The target is a transcriptional regulator from Planctomycetia.

Target sequence: MALTREFIETIKDRADKSPAFRIGLLQEAATAFVTGEPELGRILLRDFVKCTIGFEKLANELGAKSPSVKRMLSAKGNPSSNNLAAIIDILQKQEGVTLDVVTQGKPKPKRSLEKV

Starting antibody Fv, numbered sequentially along each chain: VH: QVQLVQSGAEVQKPGASVKVSCKASGYPRNLYEVNWVRQATGQGLEWMGWMLMFVDLTGYAQKFQGRVTLTRNTSISTAYMELTSLRSEDTAVYYCATGPLFPSLVPNPFEYWGQGTLVTVSS VL: DIQLTQSPSSLSASVGDSVTITCRASQGIRSFLAWYQQRPGKVPEVLIYAASNLQSGVPSRFSGSGSGTDFTLTISSLQPEDVATYYCQKYGGDVKTFGQGTRLEIK

Predicted structure:
């Protein structure tokens, strides 16, 4: 327990210093949901919340209790689509961004610089 | 498992630049941090900087600020370290090293290391 | 920048001995310290993380302790394959730092 709090404080320091880190983390969470990896998505949202507004504030904005929101975003959580959408909406508003979904082709990587 | 493969040895002249690549496999979604560490022959380990793969964010050791640039190409899971204004003192083996960023809340140290890239700076 | 100072710079010991290597940070680093082993001609490998946690696959004769500024690596029942240079590393936060290393030889 004490060791875990020390390490989350390290990640929080990076989040406090860098909007790019916070926004990137939120983007990765959203991407996980749309690519069919919802357990990863919930874990990344949980880490985002821990490093930013915290579960008490998020729960208050949802009209829910903090333990319930923590369970929703656990590895084994199963939030409703309405709850998940509300959580993401709150978090993107806190960051002052709007997440947009774009489609991507699958370009092949160029390998020339890796060969000697 | 996770593997890091670096580009081959380089010979450069003083004042030139070198760019070393590090290709990672075995990580999902670029959720890892690449660190660069160098070691001159018979000397200790010297940390140079870090780069996140999922977002364009870097940090540099003060000694190398202004001479080292870290970049990435996420489509091929590859990180790059470029060192400019080379001197003979820059002759060393350059390592990339990684630890997973998530899903653990416990930061990992440099769990995986590339094989190293010898950079020789000579006239 | 935080500096890490290892002691001793080198040591020589016999198989079966218990040895201790110390690492002192110039400022408090909580428990964000790792220990690495680098055998001759090999890449470094992590032994201990978070000051005292044994990395998976590392023999239990290795142990770490300390917090804040003073840390130790202990190798009990020294084996011939423990010939290596040992490094401490501060890895918490954005700046990483290695100690200067401790070279261990077997008599």
């Amino acid at each position: 327990m004490a060791l875990t709090r020390e390490f989350i404080e390290t990640i929080k320091d990076r989040a406090d210093k860098s909007p790019a880190f916070r926004i990137g983390l939120l983007q990765e969470a959203a991407t996980a949901f749309v690519t069919g990896e919802p357990e990863l998505g919930r874990i990344l949202l949980r880490d985002f919340v821990k490093c930013t507004i915290g579960f008490e504030k998020l729960a208050n904005e949802l009209g829910a209790k903090s333990p319930s929101v923590k369970r929703m975003l656990s590895a084994k959580g199963n939030p409703s689509s309405n709850n998940l959408a509300a959580i993401i909406d709150i978090l993107q508003k806190q960051e002052g961004v709007t997440l947009d979904v774009v489609t991507q082709g699958k370009p092949k990587p160029k390998r020339s610089l890796e060969k000697v | 498992q996770v593997q890091l493969v670096q580009s081959g040895a380089e010979v450069q002249k003083p004042g030139a630049s070198v760019k070393v690549s590090c290709k990672a496999s075995g990580y999902p979604r670029n959720l890892y941090e690449v660190n660069w560490v160098r070691q001159a022959t018979g000397q200790g380990l010297e940390w140079m900087g870090w780069m996140l793969m999922f977002v364009d964010l870097t940090g540099y050791a003060q000694k190398f600020q202004g001479r080292v640039t870290l970049t990435r190409n996420t489509s091929i899971s590859t990180a790059y370290m470029e060192l400019t204004s080379l001197r003979s003192e820059d002759t060393a083996v350059y390592y990339c090293a990684t630890g997973p960023l998530f899903p653990s809340l416990v930061p990992n140290p440099f769990e995986y290391w590339g094989q190293g890239t010898l950079v020789t700076v000579s006239s | 920048d935080i500096q890490l100072t290892q002691s001793p710079s080198s040591l020589s010991a016999s198989v079966g001995d218990s040895v201790t290597i110390t690492c002192r940070a110039s400022q408090g680093i909580r428990s964000f310290l790792a220990w690495y082993q680098q055998r001759p001609g090999k890449v470094p490998e992590v032994l201990i993380y978070a000051a005292s946690n044994l990395q998976s696959g590392v023999p239990s004769r290795f142990s770490g302790s300390g917090s804040g500024t003073d840390f130790t690596l202990t190798i009990s029942s020294l084996q011939p394959e423990d010939v290596a240079t040992y490094y401490c590393q501060k890895y918490g936060g954005d700046v990483k730092t290695f100690g200067q290393g401790t070279r261990l030889e077997i008599k």

All structures here are predicted, and the changes in binding are computed from them rather than measured.

## Round 1

VH Phe54 rests on target Phe21, Gly24, Leu25 and Glu28, and VL Phe32 on target Glu6, Phe7 and Thr10. What does VH F54G + VL F32W do?

It is predicted to impair binding severely, so the parent sequence stays. The variant cannot be placed reliably on the target. Losing the VH ring is a plausible cause, though the bulkier tryptophan may contribute.

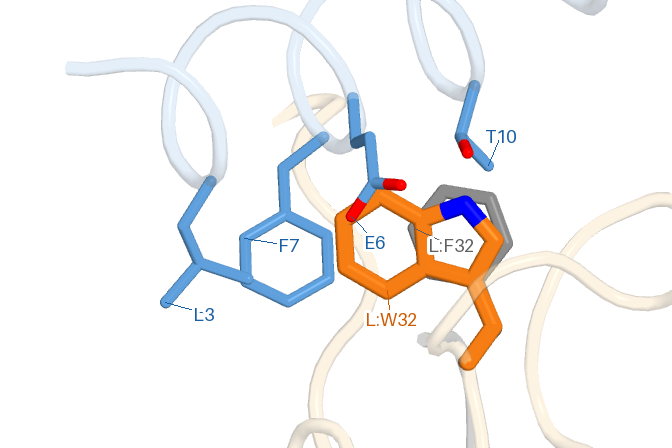
VL F32W laid onto the parent's pose, with the old side chain gray, the new one orange, and target Glu6, Phe7 and Thr10 blue. The close-ups each come from a single predicted structure, whose polar contacts are dashed; the description keeps to bonds found in a majority of the models.

## Round 2

VH Pro107 and VL Phe32 both touch target Phe7. How does VH P107K + VL F32Y fare?

Predicted binding is essentially unchanged, and neither mutation is kept. The binder shifts, leaving the lysine without a stable partner, while the tyrosine meets target Glu6 and Phe7. A new contact between VH Pro103 and target Ile8 may offset the losses.

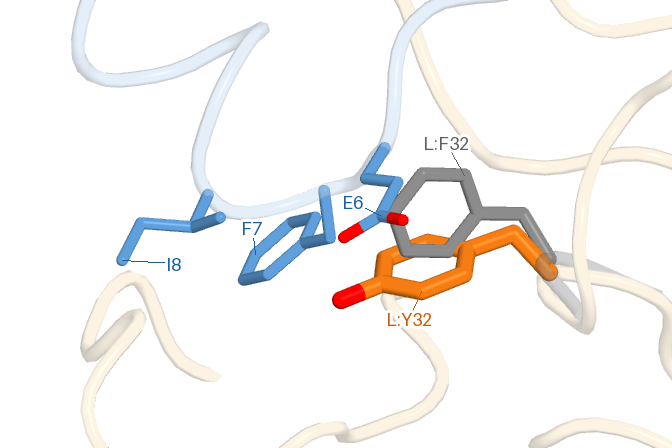
VL F32Y near target Glu6, Phe7 and Ile8, with the parent laid onto the new pose.

## Round 3

VH Val106 lies against target Phe7, and VL Lys96 sits near the similarly charged target Arg14. What follows from VH V106W + VL K96W?

The pair is predicted to impair binding and is dropped. The pose moves and neither tryptophan engages the target consistently, so any relief of repulsion is apparently outweighed.

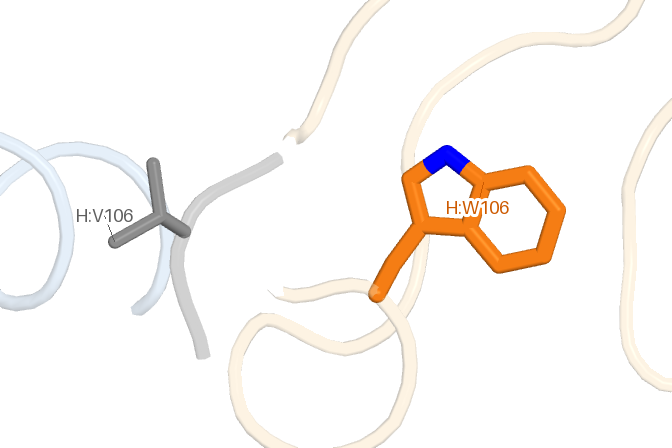
VH V106W with the parent laid onto the new pose and no target residue close enough to show.

## Round 4

VH Ser104 has no lasting contact, and VL Tyr91 only grazes target Phe7. What about VH S104D + VL Y91F?

These mutations are predicted to improve binding and enter the parent sequence. The aspartate forms a salt bridge with target Arg46 and a backbone hydrogen bond with target Asp47, probably outweighing repulsion between the two acids. VL Phe91 finds no steady partner, but VH Leu57, Leu101 and Phe102 gain packing, so either mutation could be responsible.

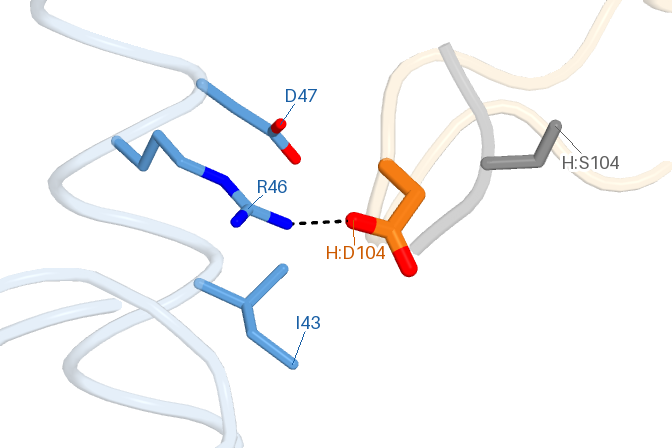
VH S104D beside target Ile43, Arg46 and Asp47.

## Round 5

VL Arg30 touches target Glu6 and forms a salt bridge with target Glu9, while VL Phe32 covers target Glu6, Phe7 and Thr10. How does binding respond to VL R30K + VL F32Y?

The change is predicted to impair it, so the parent sequence stands. The tyrosine hydrogen-bonds to target Thr10 and the backbone of target Glu6, but the shorter lysine scarcely reaches target Glu9. The lost salt bridge may cost more than these bonds return.

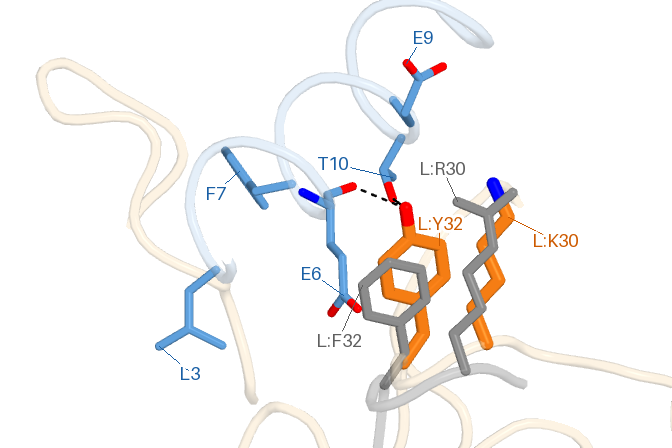
VL R30K + VL F32Y facing target Glu6, Phe7, Glu9 and Thr10.

## Round 6

VH Phe54 and VH Phe102 share target Phe21 and Leu25, with VH Phe102 also reaching target Leu44 and Asp47. What comes of VH F54M + VH F102W?

Together they are predicted to impair binding, and both are discarded. Methionine keeps the same neighbors, while tryptophan hydrogen-bonds to target Asp47 but leaves target Phe21. Phenylalanine may fit this greasy patch better than a flexible chain or a larger ring.

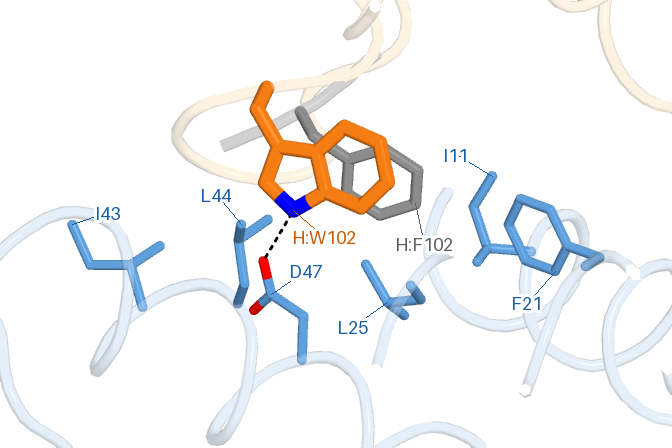
VH F102W among target Phe21, Leu25, Leu44 and Asp47.

## Round 7

VH Leu57 leans on target Arg14 and Phe21, whereas VH Gly99 and VH Phe110 lack stable target contacts. What is the effect of VH L57E + VH G99Q + VH F110G?

This variant is predicted to improve binding and becomes the parent sequence. The glutamate hydrogen-bonds to target Ser18, and the glutamine packs against target Met1, which the new glycine brushes. A shifted pose brings VH Pro28 onto target Leu40 and VH Arg29 onto target Glu28 and Thr31. The benefit may lie in this overall reseating.

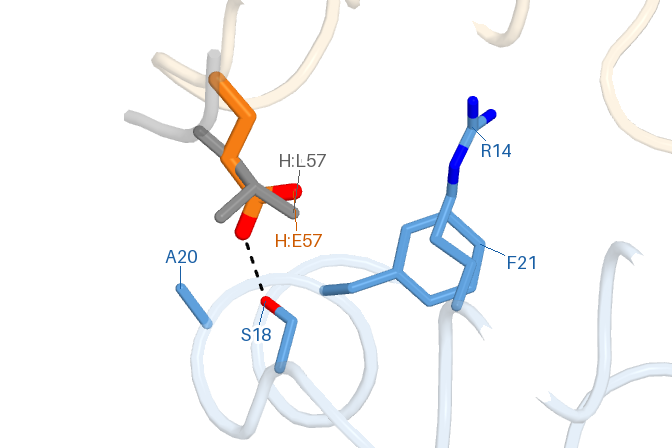
VH L57E near target Arg14, Ser18 and Phe21.

## Round 8

With VH Gln99 on target Met1 and VL Phe32 on target Glu6 and Thr10, what does VH Q99I + VL F32N bring?

It is predicted to impair binding and is set aside. The isoleucine reaches target Phe7, but the small, polar asparagine loses hold of the target, probably lacking the bulk to cover that helix.

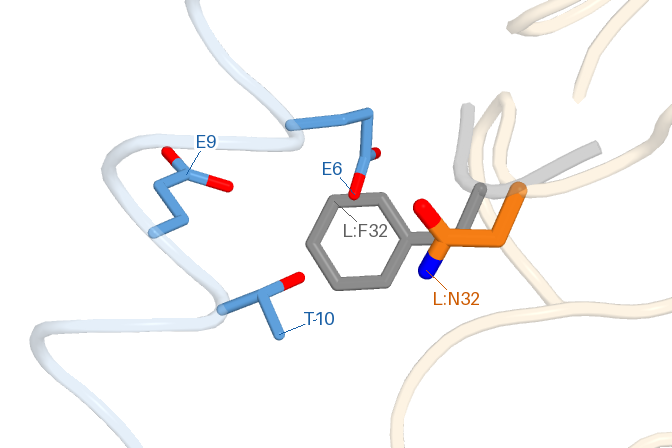
VL F32N opposite target Glu6, Glu9 and Thr10.

## Round 9

VH Leu52 contacts target Arg14 and Phe21, VH Glu57 bonds to target Ser18, and VH Phe102 nestles among target Ile11, Leu25, Asp47 and Cys51. How does VH L52Y + VH E57H + VH F102N compare?

The trio is predicted to impair binding greatly, leaving the parent sequence in place. The tyrosine adds a hydrogen bond to target Arg14, but the histidine makes only glancing contacts, and the asparagine offers just a hydrogen bond to target Asp47. Emptying a largely hydrophobic pocket is the likeliest cost.

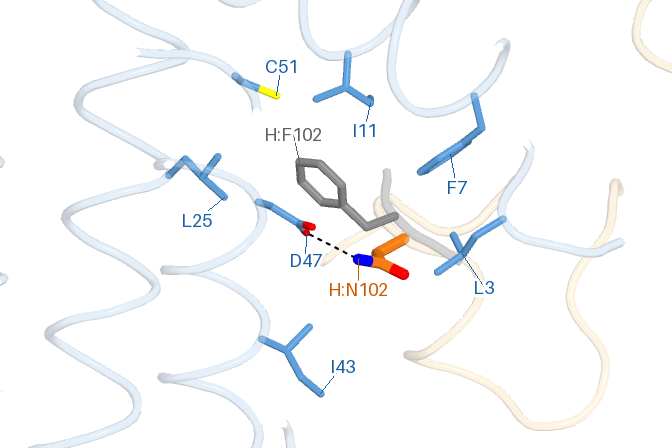
VH F102N amid target Ile11, Leu25, Asp47 and Cys51.

## Round 10

VH Leu52 meets target Arg14 and Phe21, VH Asp56 has no regular partner, and VL Phe32 meets target Glu6 and Thr10. What happens with VH L52I + VH D56P + VL F32I?

Binding is predicted to stay about level, and none is retained. VH Ile52 keeps both contacts, the proline stays unengaged, and VL Ile32 holds target Thr10. These hydrophobic replacements seem to preserve enough packing.

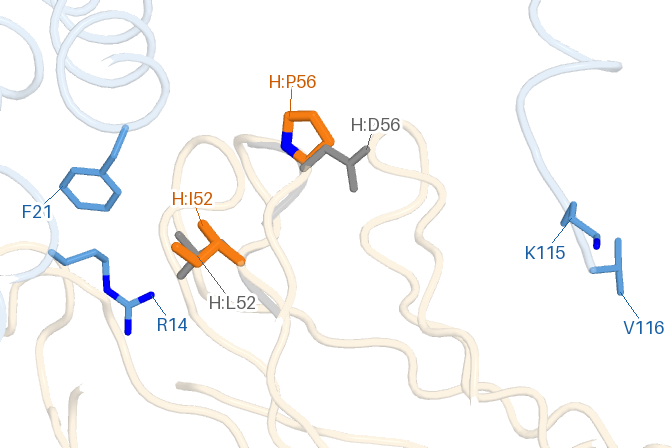
VH L52I + VH D56P with target Arg14, Phe21, Lys115 and Val116.

## Round 11

VH Phe54 covers target Phe21, Gly24 and Leu25, VH Asp56 remains free, and VH Pro103 touches target Leu3 and Phe7. Where does VH F54S + VH D56S + VH P103K lead?

The combination is predicted to impair binding sharply and goes no further. VH Ser54 touches only target Glu28, VH Ser56 is unengaged, and the lysine skims target Thr4 and Phe7. Lost hydrophobic packing at two sites probably explains the drop.

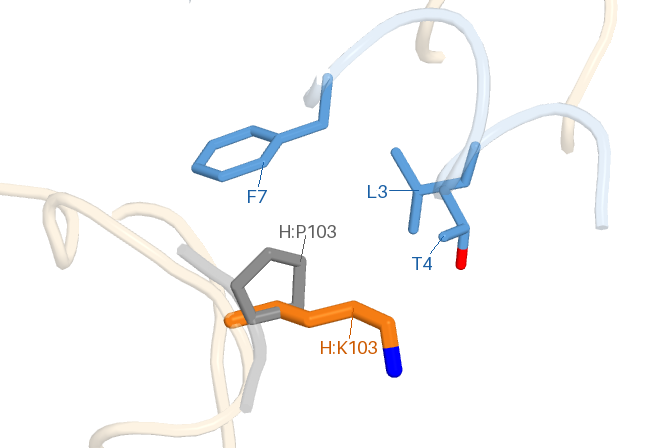
VH P103K beside target Leu3, Thr4 and Phe7.

## Round 12

VH Pro103 sits on target Leu3 and Phe7, and VL Gln55 just reaches target Met1. What does VH P103Q + VL Q55I do?

It is predicted to leave binding much the same, so the parent sequence continues. The glutamine retains target Leu3, and the isoleucine grazes target Ala2. VH Asp104 loses its salt bridge, so the contacts do not readily explain the even result.

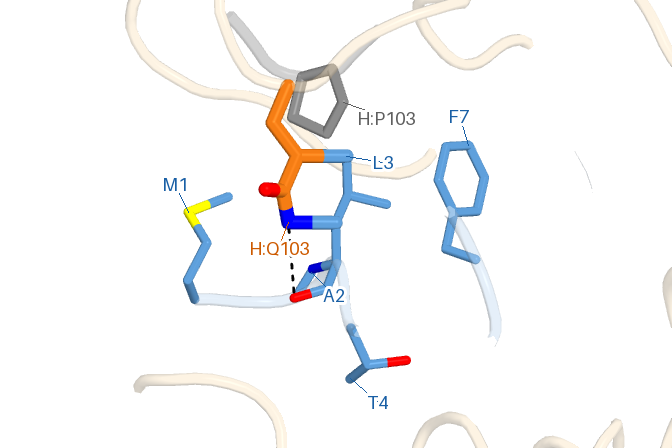
VH P103Q near target Leu3, Thr4 and Phe7.

## Round 13

VH Leu101 contacts target Phe21, and VH Pro109 brushes target Met1. How does VH L101F + VH P109L turn out?

The pair is predicted to impair binding and is not adopted. Yet the phenylalanine adds target Ile11 and the leucine gains target Phe7, so the contacts leave this result unexplained.

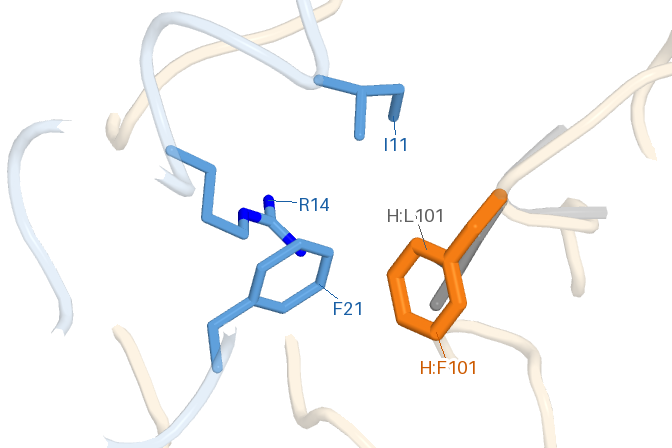
VH L101F beside target Ile11, Arg14 and Phe21.

## Round 14

VL Phe32 lies on target Glu6 and Thr10, and the framework residue VL Tyr49 on target Thr4. What results from VL F32Y + VL Y49H?

The mutations are predicted to improve binding, and both join the parent sequence. Each preserves the earlier packing and adds a hydrogen bond, the tyrosine to target Glu9 and the histidine to the backbone of target Met1, against which it also packs. Since earlier pairs containing VL F32Y brought no gain, any benefit from it probably depends on context.

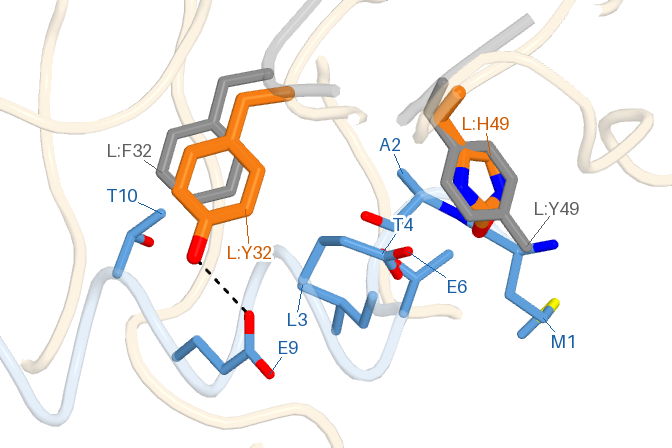
VL F32Y + VL Y49H with target Met1, Thr4, Glu6, Glu9 and Thr10.

## Round 15

VH Phe54 spans target Phe21, Gly24 and Leu25, and VL Phe91 now touches target Glu6 and Thr10. What follows from VH F54V + VL F91L?

This pair is predicted to impair binding and is dropped. The valine loses target Leu25 and the leucine makes no lasting contact, suggesting that both lack the reach of the rings they replace.

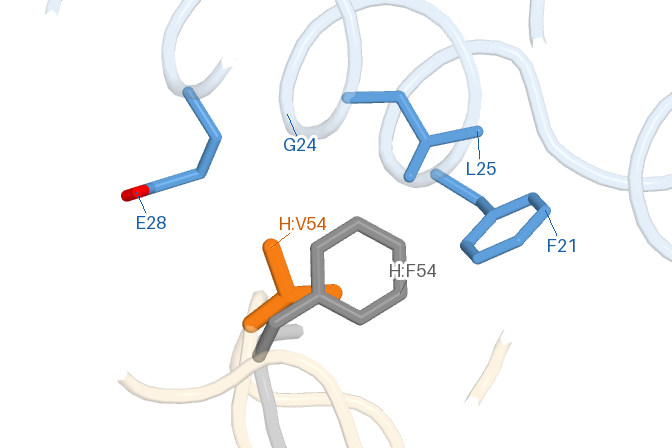
VH F54V facing target Phe21, Gly24, Leu25 and Glu28.

## What the target wants

The best design combines rounds 4, 7 and 14 and is predicted to bind far better than the starting Fv.

Final sequence: VH: QVQLVQSGAEVQKPGASVKVSCKASGYPRNLYEVNWVRQATGQGLEWMGWMLMFVDETGYAQKFQGRVTLTRNTSISTAYMELTSLRSEDTAVYYCATQPLFPDLVPNPGEYWGQGTLVTVSS VL: DIQLTQSPSSLSASVGDSVTITCRASQGIRSYLAWYQQRPGKVPEVLIHAASNLQSGVPSRFSGSGSGTDFTLTISSLQPEDVATYYCQKFGGDVKTFGQGTRLEIK

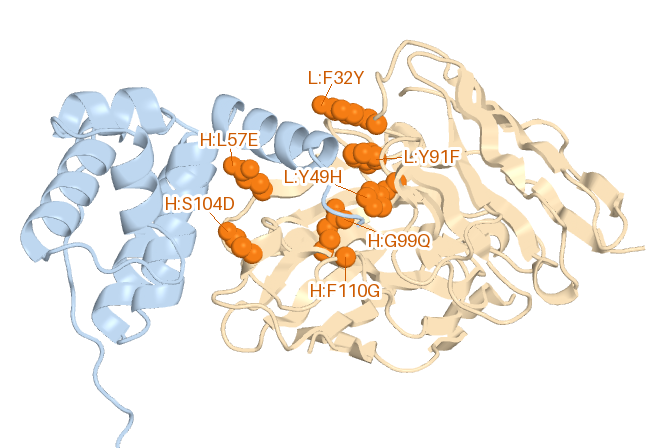
The final complex, with the target pale blue, the binder pale orange and the side chains that differ from the start as orange spheres.

Because mutations always come in groups here, preferences at single positions are inferences. The predictions favor a hydrophobic core, with VH Phe54 on target Phe21, Gly24 and Leu25, VH Phe102 among target Ile11, Leu25 and Cys51, and aliphatic side chains at VH positions 52 and 101 against target Phe21.

Around it, they favor complementary charges: VH Arg29 with target Glu28 and Glu37, VH Glu33 with target Arg14, VH Asp104 with target Arg46, and VL Asp94 with target Lys17. VH Glu57 supplies a hydrogen bond to target Ser18. Along the target's N-terminal stretch, they favor rings that pack and, where possible, hydrogen-bond, as seen with VL Tyr32, His49 and Phe91.

The predictions argue against replacing VH Phe54 or VH Phe102, especially with small or polar residues, against a small polar side chain at VL position 32, and against adding bulk that finds no partner on the target.